# Designing a minibinder for a DUF3888 protein

The target is a DUF3888 domain-containing protein from Paenibacillus.

Target sequence: MLMLFLLPYIEERLPDIYEPLLTVTPMLYPYMAEVVEVRRANGFRGYSFKCTIEVVPTVGPHIPVGKDRFTFEISVKKVKVIGTQHLKDPDKDHFPPNYADVLR

Starting binder, 89 residues: NNNSAGMSPAETRRQIQNLIMINAIQKLAKQHGASQKTIDQLDDAFASVIDKKGSITVKDIKDVIKKVIKDKKLKKLLVKALEALDAAQ

In silico complex, binder last:
């Protein structure tokens, strides 16, 4: 449930990240996304949390094309992406040949 | 003993999930005509539960909806939406 609610916020950011790398926007599947950190942001005085999601976007039959981290701030009033980190580009040397036309 | 104030990672994840449900409920209420005053009253009631208890449960969220939302049609809509979100966990 948490992943399914947060993935749309990440999907909004994928076009800009992958436009220089791919001819298409990659897709996110919940099983290829992971919560890598959760913590309370304001100690004991505020009720705000930070949550970092790591995703492996895919093309075609779930072929990995990268890896990205997204940090969310979550409180009673909002859910917002406050940071992004692009960790990995497509592995062009080991990319399936029949899908290589998506690579720039 | 610092960022989570003694809260386990599993409990932290549950609180994040409950806060996400609160945000979804408030968005849905606004979409169905709730005034900003009503949204502020929901915010204040959720914050009050958290101040008193240190955390918030799904039962607490339901109780806040029932307390704050006076319109019976909107209340029923929001309670049903909460139950659907909770069941999808």
């Amino acid at each position: 449930m948490l992943m399914l609610f947060l993935l749309p916020y990440i999907e909004e950011r994928l076009p800009d990240i992958y436009e220089p790398l791919l001819t298409v926007t990659p897709m996110l599947y919940p099983y290829m996304a992971e919560v890598v950190e959760v913590r309370r942001a304001n100690g004991f005085r505020g009720y705000s949390f930070k949550c970092t999601i790591e995703v492996v976007p895919t093309v075609g039959p779930h072929i990995p094309v990268g890896k990205d981290r997204f940090t969310f701030e979550i409180s009673v009033k909002k859910v917002k992406v406050i940071g992004t980190q692009h960790l990995k580009d497509p592995d062009k040397d080991h990319f399936p040949p029949n899908y290589a036309d998506v690579l720039r | 003993n610092n960022n989570s104030a003694g809260m386990s990672p599993a409990e932290t994840r549950r609180q994040i999930q409950n806060l996400i449900m609160i945000n979804a409920i408030q968005k849905l209420a606004k979409q169905h005509g709730a005034s900003q005053k009503t949204i502020d009253q929901l915010d204040d009631a959720f914050a009050s539960v958290i101040d008193k208890k240190g955390s918030i449960t799904v039962k607490d969220i339901k109780d806040v909806i029932k307390k704050v939302i006076k319109d019976k049609k909107l209340k029923k809509l929001l309670v049903k939406a909460l139950e659907a979100l909770d069941a999808a966990q």

All structures and binding outcomes here come from computation rather than experiment.

## 1. Q17M+A47L

Would Q17M+A47L be a stronger or a weaker candidate than the starting binder? Stronger, by prediction, so it becomes the parent, the design on which further replacements are made.

On binder helix 2, L47 reaches target V76, where alanine had no steady contact. On helix 1, M17 gives up glutamine's contact with target L2 and only grazes M1. The added nonpolar packing may explain the gain, though neither replacement is tested alone.

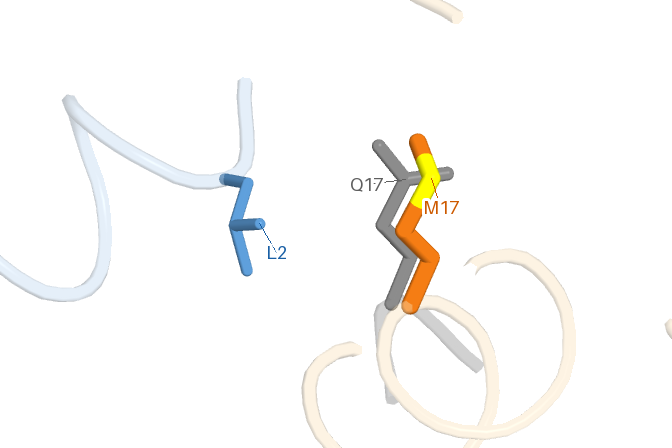
Q17M near target L2, with the old side chain gray, the new one orange and the target blue. In every panel, a dashed line is a polar contact in that particular model; some don't hold up in repeat predictions, and the text doesn't count them.

## 2. N23H+F46Y+D51A

Does N23H+F46Y+D51A enhance binding? Yes, predicted binding improves, and this design becomes the parent.

Binder N23, on helix 1, hydrogen-bonds to the backbone of target S75 and K78. H23 bonds to that of S75 and V76, and its ring adds contacts with target F5 and K77. On helix 2, Y46 keeps phenylalanine's contact with target V76, while position 51 stays off the interface. Histidine changes the contacts most, but the gain belongs to the group.

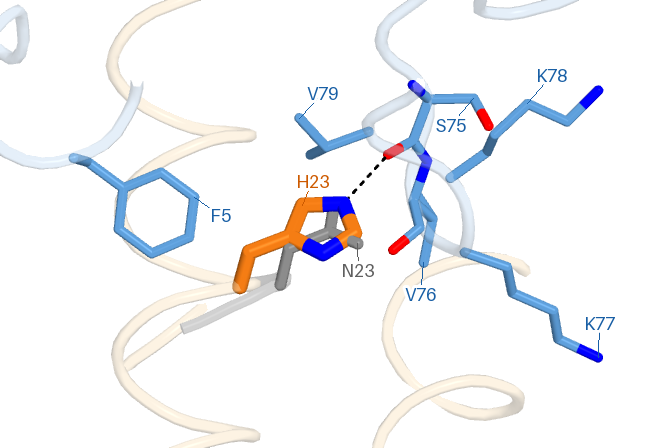
N23H among target F5 and S75 through V79.

## 3. Q15F+S55Y

In which direction does Q15F+S55Y shift affinity? Downward, the prediction says, so the parent stays.

Binder Q15, on helix 1, lies against target Y47 and F49 and hydrogen-bonds to Y47. Phenylalanine keeps the packing but cannot form that bond, a plausible cost. In a binder loop, Y55 also loses serine's faint contact with target Y47.

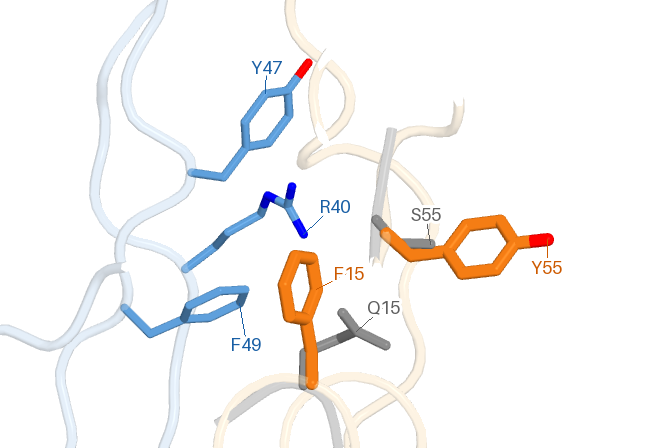
Q15F+S55Y with target R40, Y47 and F49.

## 4. L19W+L47W

True or false: would L19W+L47W outperform the parent? False; it is predicted to bind far worse and is set aside.

Binder L19, on helix 1, nestles among target Y47, F49, I74, S75 and V76, and binder L47 also meets V76. With both tryptophans, the binder cannot be placed reliably, so the new contacts are unknown. The large rings may overfill space that suits leucine.

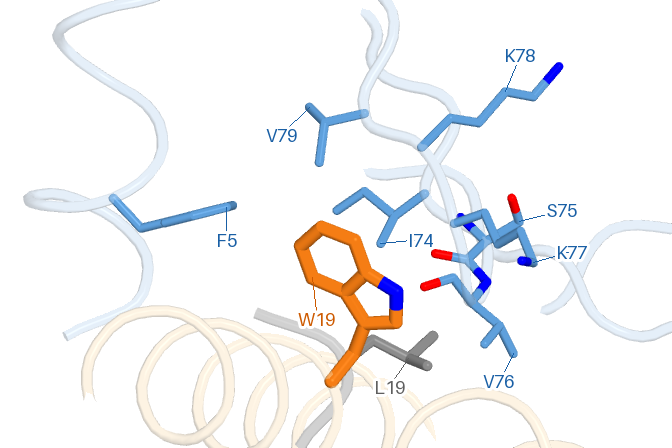
L19W with target F5 and I74 through V79.

## 5. Q15Y+D43N+S55P

Would swapping in Q15Y+D43N+S55P be an upgrade for binding? No, it is a predicted downgrade, and the parent stands.

Binder Y15 rests against target Y47 and F49 but, despite its hydroxyl, loses the hydrogen bond. On helix 2, N43 lacks aspartate's negative charge and its contact with target K77. Binder P55 skims target Y47, as serine did. Either lost interaction could contribute.

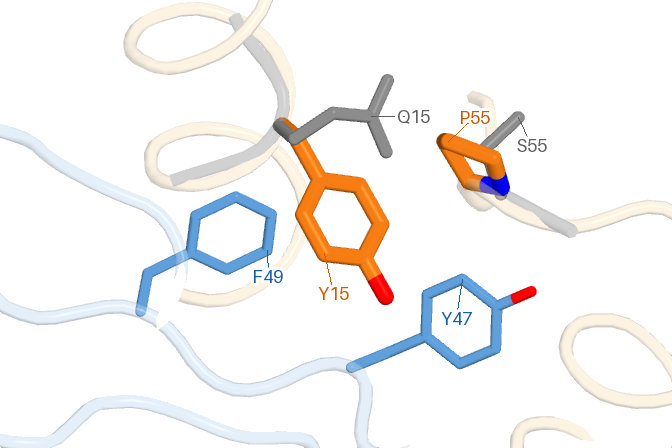
Q15Y+S55P beside target Y47 and F49.

## 6. A24L+S55Y

Is A24L+S55Y a stronger or a weaker candidate? Neither; its computed binding is about the same, and it is not kept.

On binder helix 1, L24 retains alanine's contact with target F5 and adds M1, while Y55 only brushes target Y47. Binder I20 loses touch with target I74, so gain and loss may cancel.

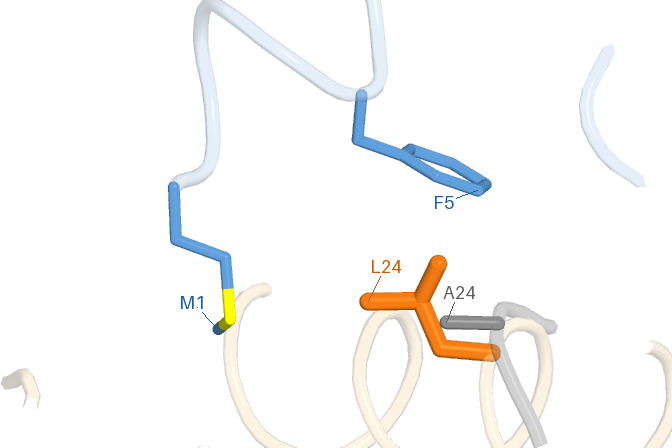
A24L next to target M1 and F5.

## 7. A5V+M7L+R13W

Does A5V+M7L+R13W enhance binding? No, modelled binding is essentially unaltered, and the parent remains.

On binder helix 1, W13 settles against target L2, V35 and V38, where arginine only grazed the valines. In the binder's opening loop, L7 makes less contact with target F49 than methionine did, and position 5 still has no steady partner. The larger aromatic surface brings no net benefit in this combination.

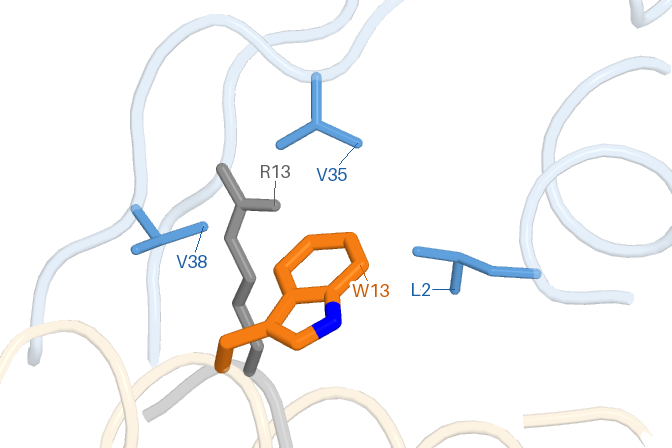
R13W with target L2, V35 and V38.

## 8. I16A+Q26K

Which way does I16A+Q26K move affinity? Upward; affinity is expected to rise, and this is the new parent.

Both positions lie on binder helix 1. A16 keeps isoleucine's contact with target F49 but drops V38. Binder K26 donates a hydrogen bond to the backbone of target V76, where glutamine had no steady contact. Binder M21, K27 and A88 also gain target L2, F5 and M1, respectively. The new bond may help, and the smaller alanine may let the helix settle differently.

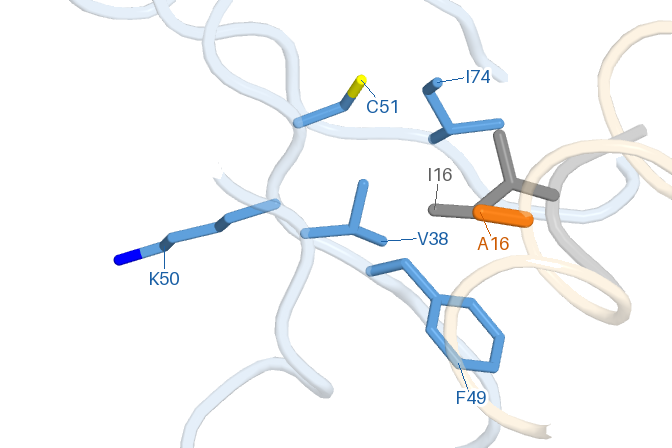
I16A with target V38, F49 and I74 among the surrounding residues.

## 9. H23N+L47E

Is it true that H23N+L47E would outperform the parent? No, the two roughly tie in predicted binding, so the parent is retained.

Binder N23 still meets target F5, K78 and V79 and bonds to the S75 backbone, though no longer to V76. Binder E47 touches target V76 as leucine did, and binder K26 gains a bond to the backbone of target K77. Histidine appears replaceable in this setting.

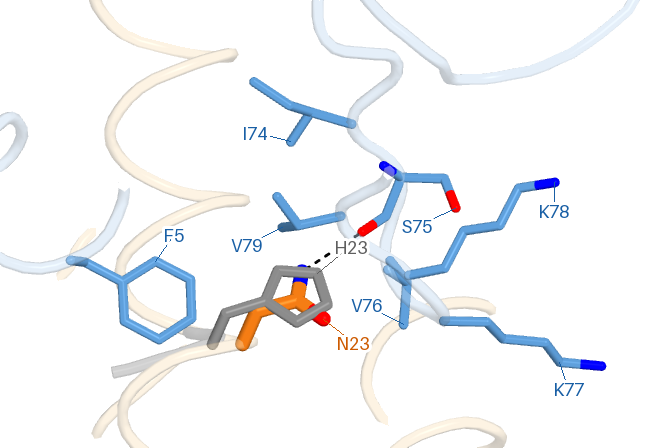
H23N alongside target F5 and I74 through V79.

## 10. A5L+H23F+I56G

Suppose A5L+H23F+I56G is swapped in: is that an upgrade? No, it is a large downgrade in computed binding and is dropped.

Binder F23 covers the same target patch as histidine but has no side-chain nitrogen to bond with the backbone. Covering backbone polar groups without pairing them is probably costly. In the binder's loops, position 5 remains unengaged and G56 still skims target Y47, though glycine could loosen the fold. A new salt bridge from binder D43 to target K77 does not rescue the design.

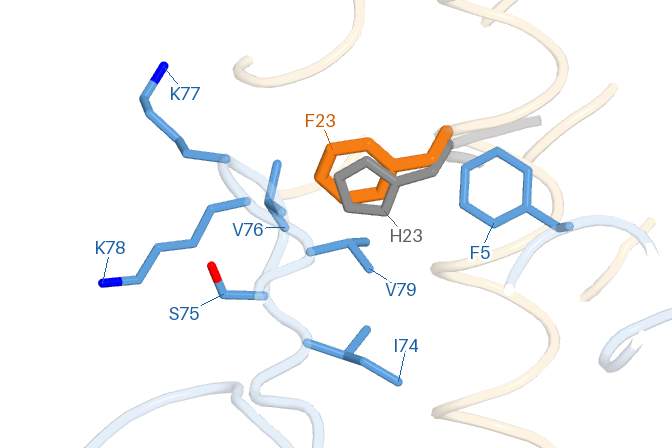
H23F against target F5 and I74 through V79.

## 11. N2R+L85V

Would N2R+L85V make a stronger or a weaker candidate? Neither; the predictions are about level, and the parent stays.

On binder helix 4, V85 rests on target L2, whereas leucine only brushed M1 and L2. Binder loop position 2 has no steady contact either way, although its neighbor N3 gains target R40. These peripheral contacts seem to matter little.

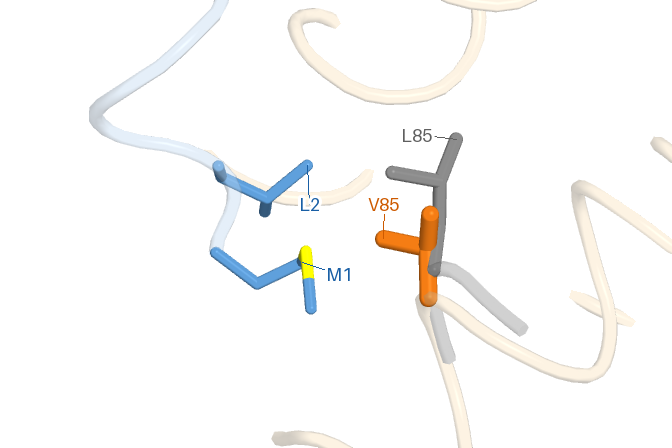
L85V near target M1 and L2.

## 12. R13W+Q15W+I20H

Does R13W+Q15W+I20H enhance binding? No, it sharply reduces predicted binding and is discarded.

Binder I20, on helix 1, sits among the nonpolar target residues L2, F5 and I74; the more polar histidine retains only F5. Binder W15 adds target R40 but loses the bond to Y47, and binder W13 meets target M1 instead of V38. The whole binder shifts, and its T12 and A16 both leave target F49, so blame is hard to assign.

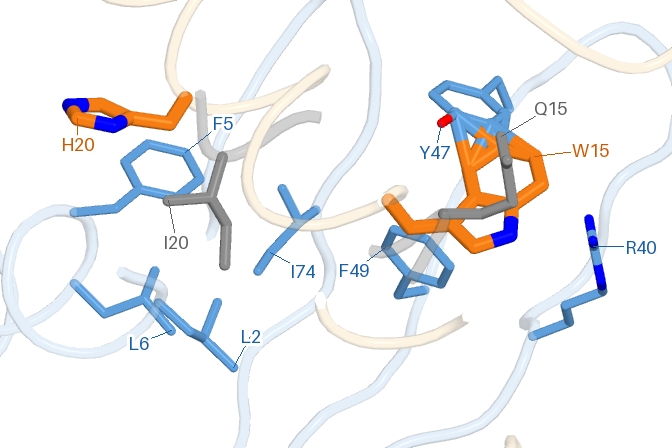
Q15W+I20H with target L2, F5, L6, R40, Y47, F49 and I74.

## 13. Q15S+A88V

In which direction does Q15S+A88V shift affinity? Neither; expected affinity is about unchanged, and the parent holds.

Binder S15 gives up packing against target Y47 but preserves the hydrogen bond to it and the contact with F49. On helix 4, V88 touches target M1 more lightly than alanine did. Set beside the aromatic replacements, this suggests that the bond matters more than bulk at position 15.

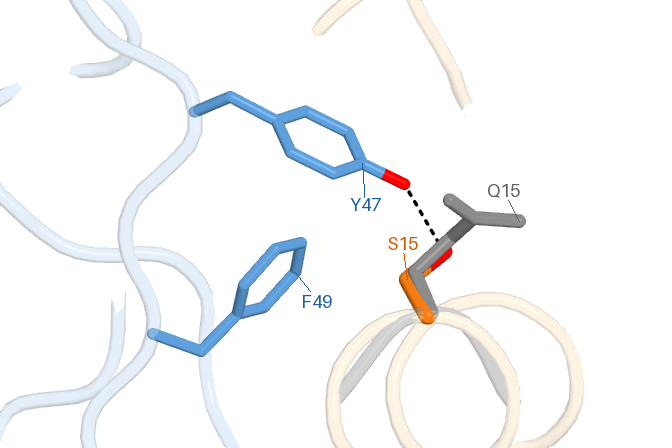
Q15S beside target Y47 and F49.

## 14. L47E+L85M

True or false: would L47E+L85M beat the parent? False; modelled binding is about equal, and neither replacement is kept.

Binder E47 maintains the contact with target V76 and adds a salt bridge to K77, while binder M85 engages target L2 more fully than leucine. The charge pair may only repay the cost of drawing both groups away from water.

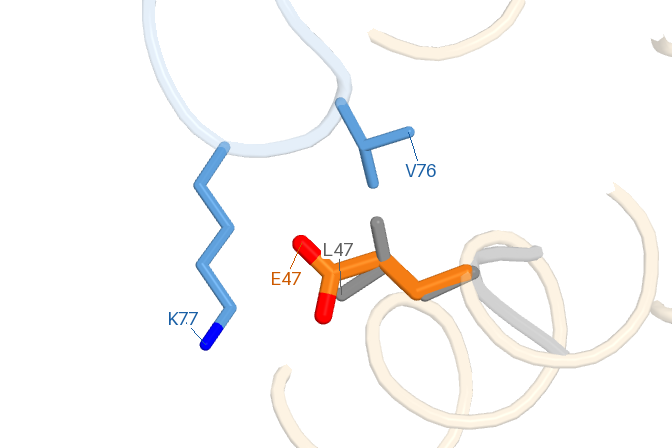
L47E with target V76 and K77.

## 15. I50L+S55D

Would I50L+S55D be an upgrade for binding? No, the prediction is a downgrade, so the parent remains.

On binder helix 2, L50 lies against target Y47 just as isoleucine did, and D55 grazes that tyrosine just as serine did. The contacts do not explain this result.

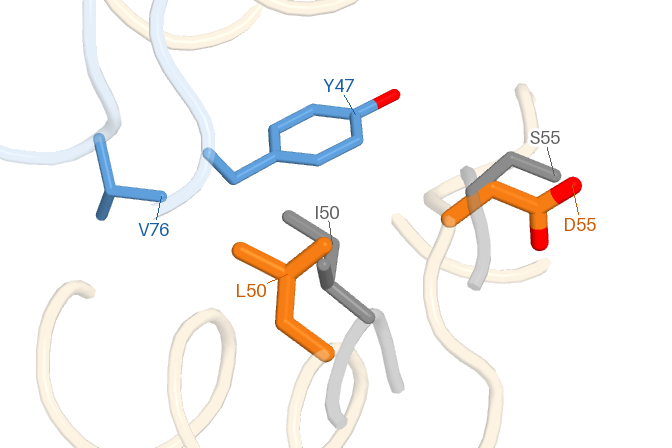
I50L+S55D near target Y47 and V76.

## 16. M17Y+L47W

Is M17Y+L47W a stronger or a weaker candidate? Weaker, by prediction, and it is not carried forward.

Binder Y17 keeps methionine's contact with target L2 and adds M1, but binder M21 and Q89 both lose L2. Binder W47 leaves target V76 for target Y47. The bulky rings may displace more useful packing than they supply.

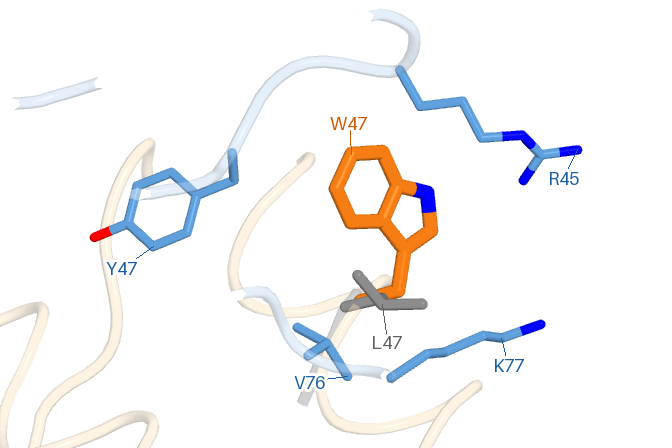
L47W among target R45, Y47, V76 and K77.

## What this target wants from a binder

The best overall is design 8, which carries Q17M+A47L, N23H+F46Y+D51A and I16A+Q26K. It is predicted to bind far better than the start, with a confidently modelled interface.

Its sequence: NNNSAGMSPAETRRQAMNLIMIHAIKKLAKQHGASQKTIDQLDDAYLSVIAKKGSITVKDIKDVIKKVIKDKKLKKLLVKALEALDAAQ

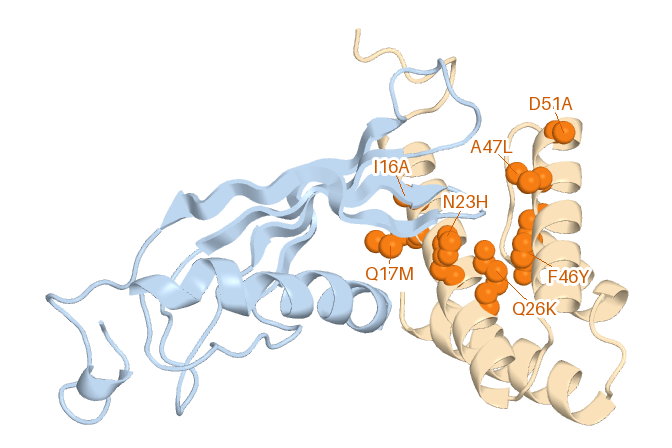
The final complex, with the target pale blue, the binder pale orange and side chains that differ from the start as orange spheres.

The predictions favor an interface carried by binder helix 1. Its T12, A16 and L19 cover target F49, while M17, I20 and M21 gather around target L2. A small side chain works at position 16, and medium nonpolar ones suit 19 and 20. Helix 2 lends support, with D43, Y46 and L47 against target V76, and I50 against target Y47.

They also favor well-placed hydrogen bonds: glutamine or serine at binder position 15 for target Y47, and histidine or asparagine at 23, with lysine at 26, for the target backbone around S75 and V76. Binder position 47 accepts leucine or glutamate, both of which reach target V76.

The predictions disfavor designs with aromatics at binder position 15, tryptophan at 19 or 47, histidine at 20, phenylalanine at 23, or I50L+S55D, and extra peripheral contacts generally bring little. Because every design combines replacements, these single-position preferences remain inferences.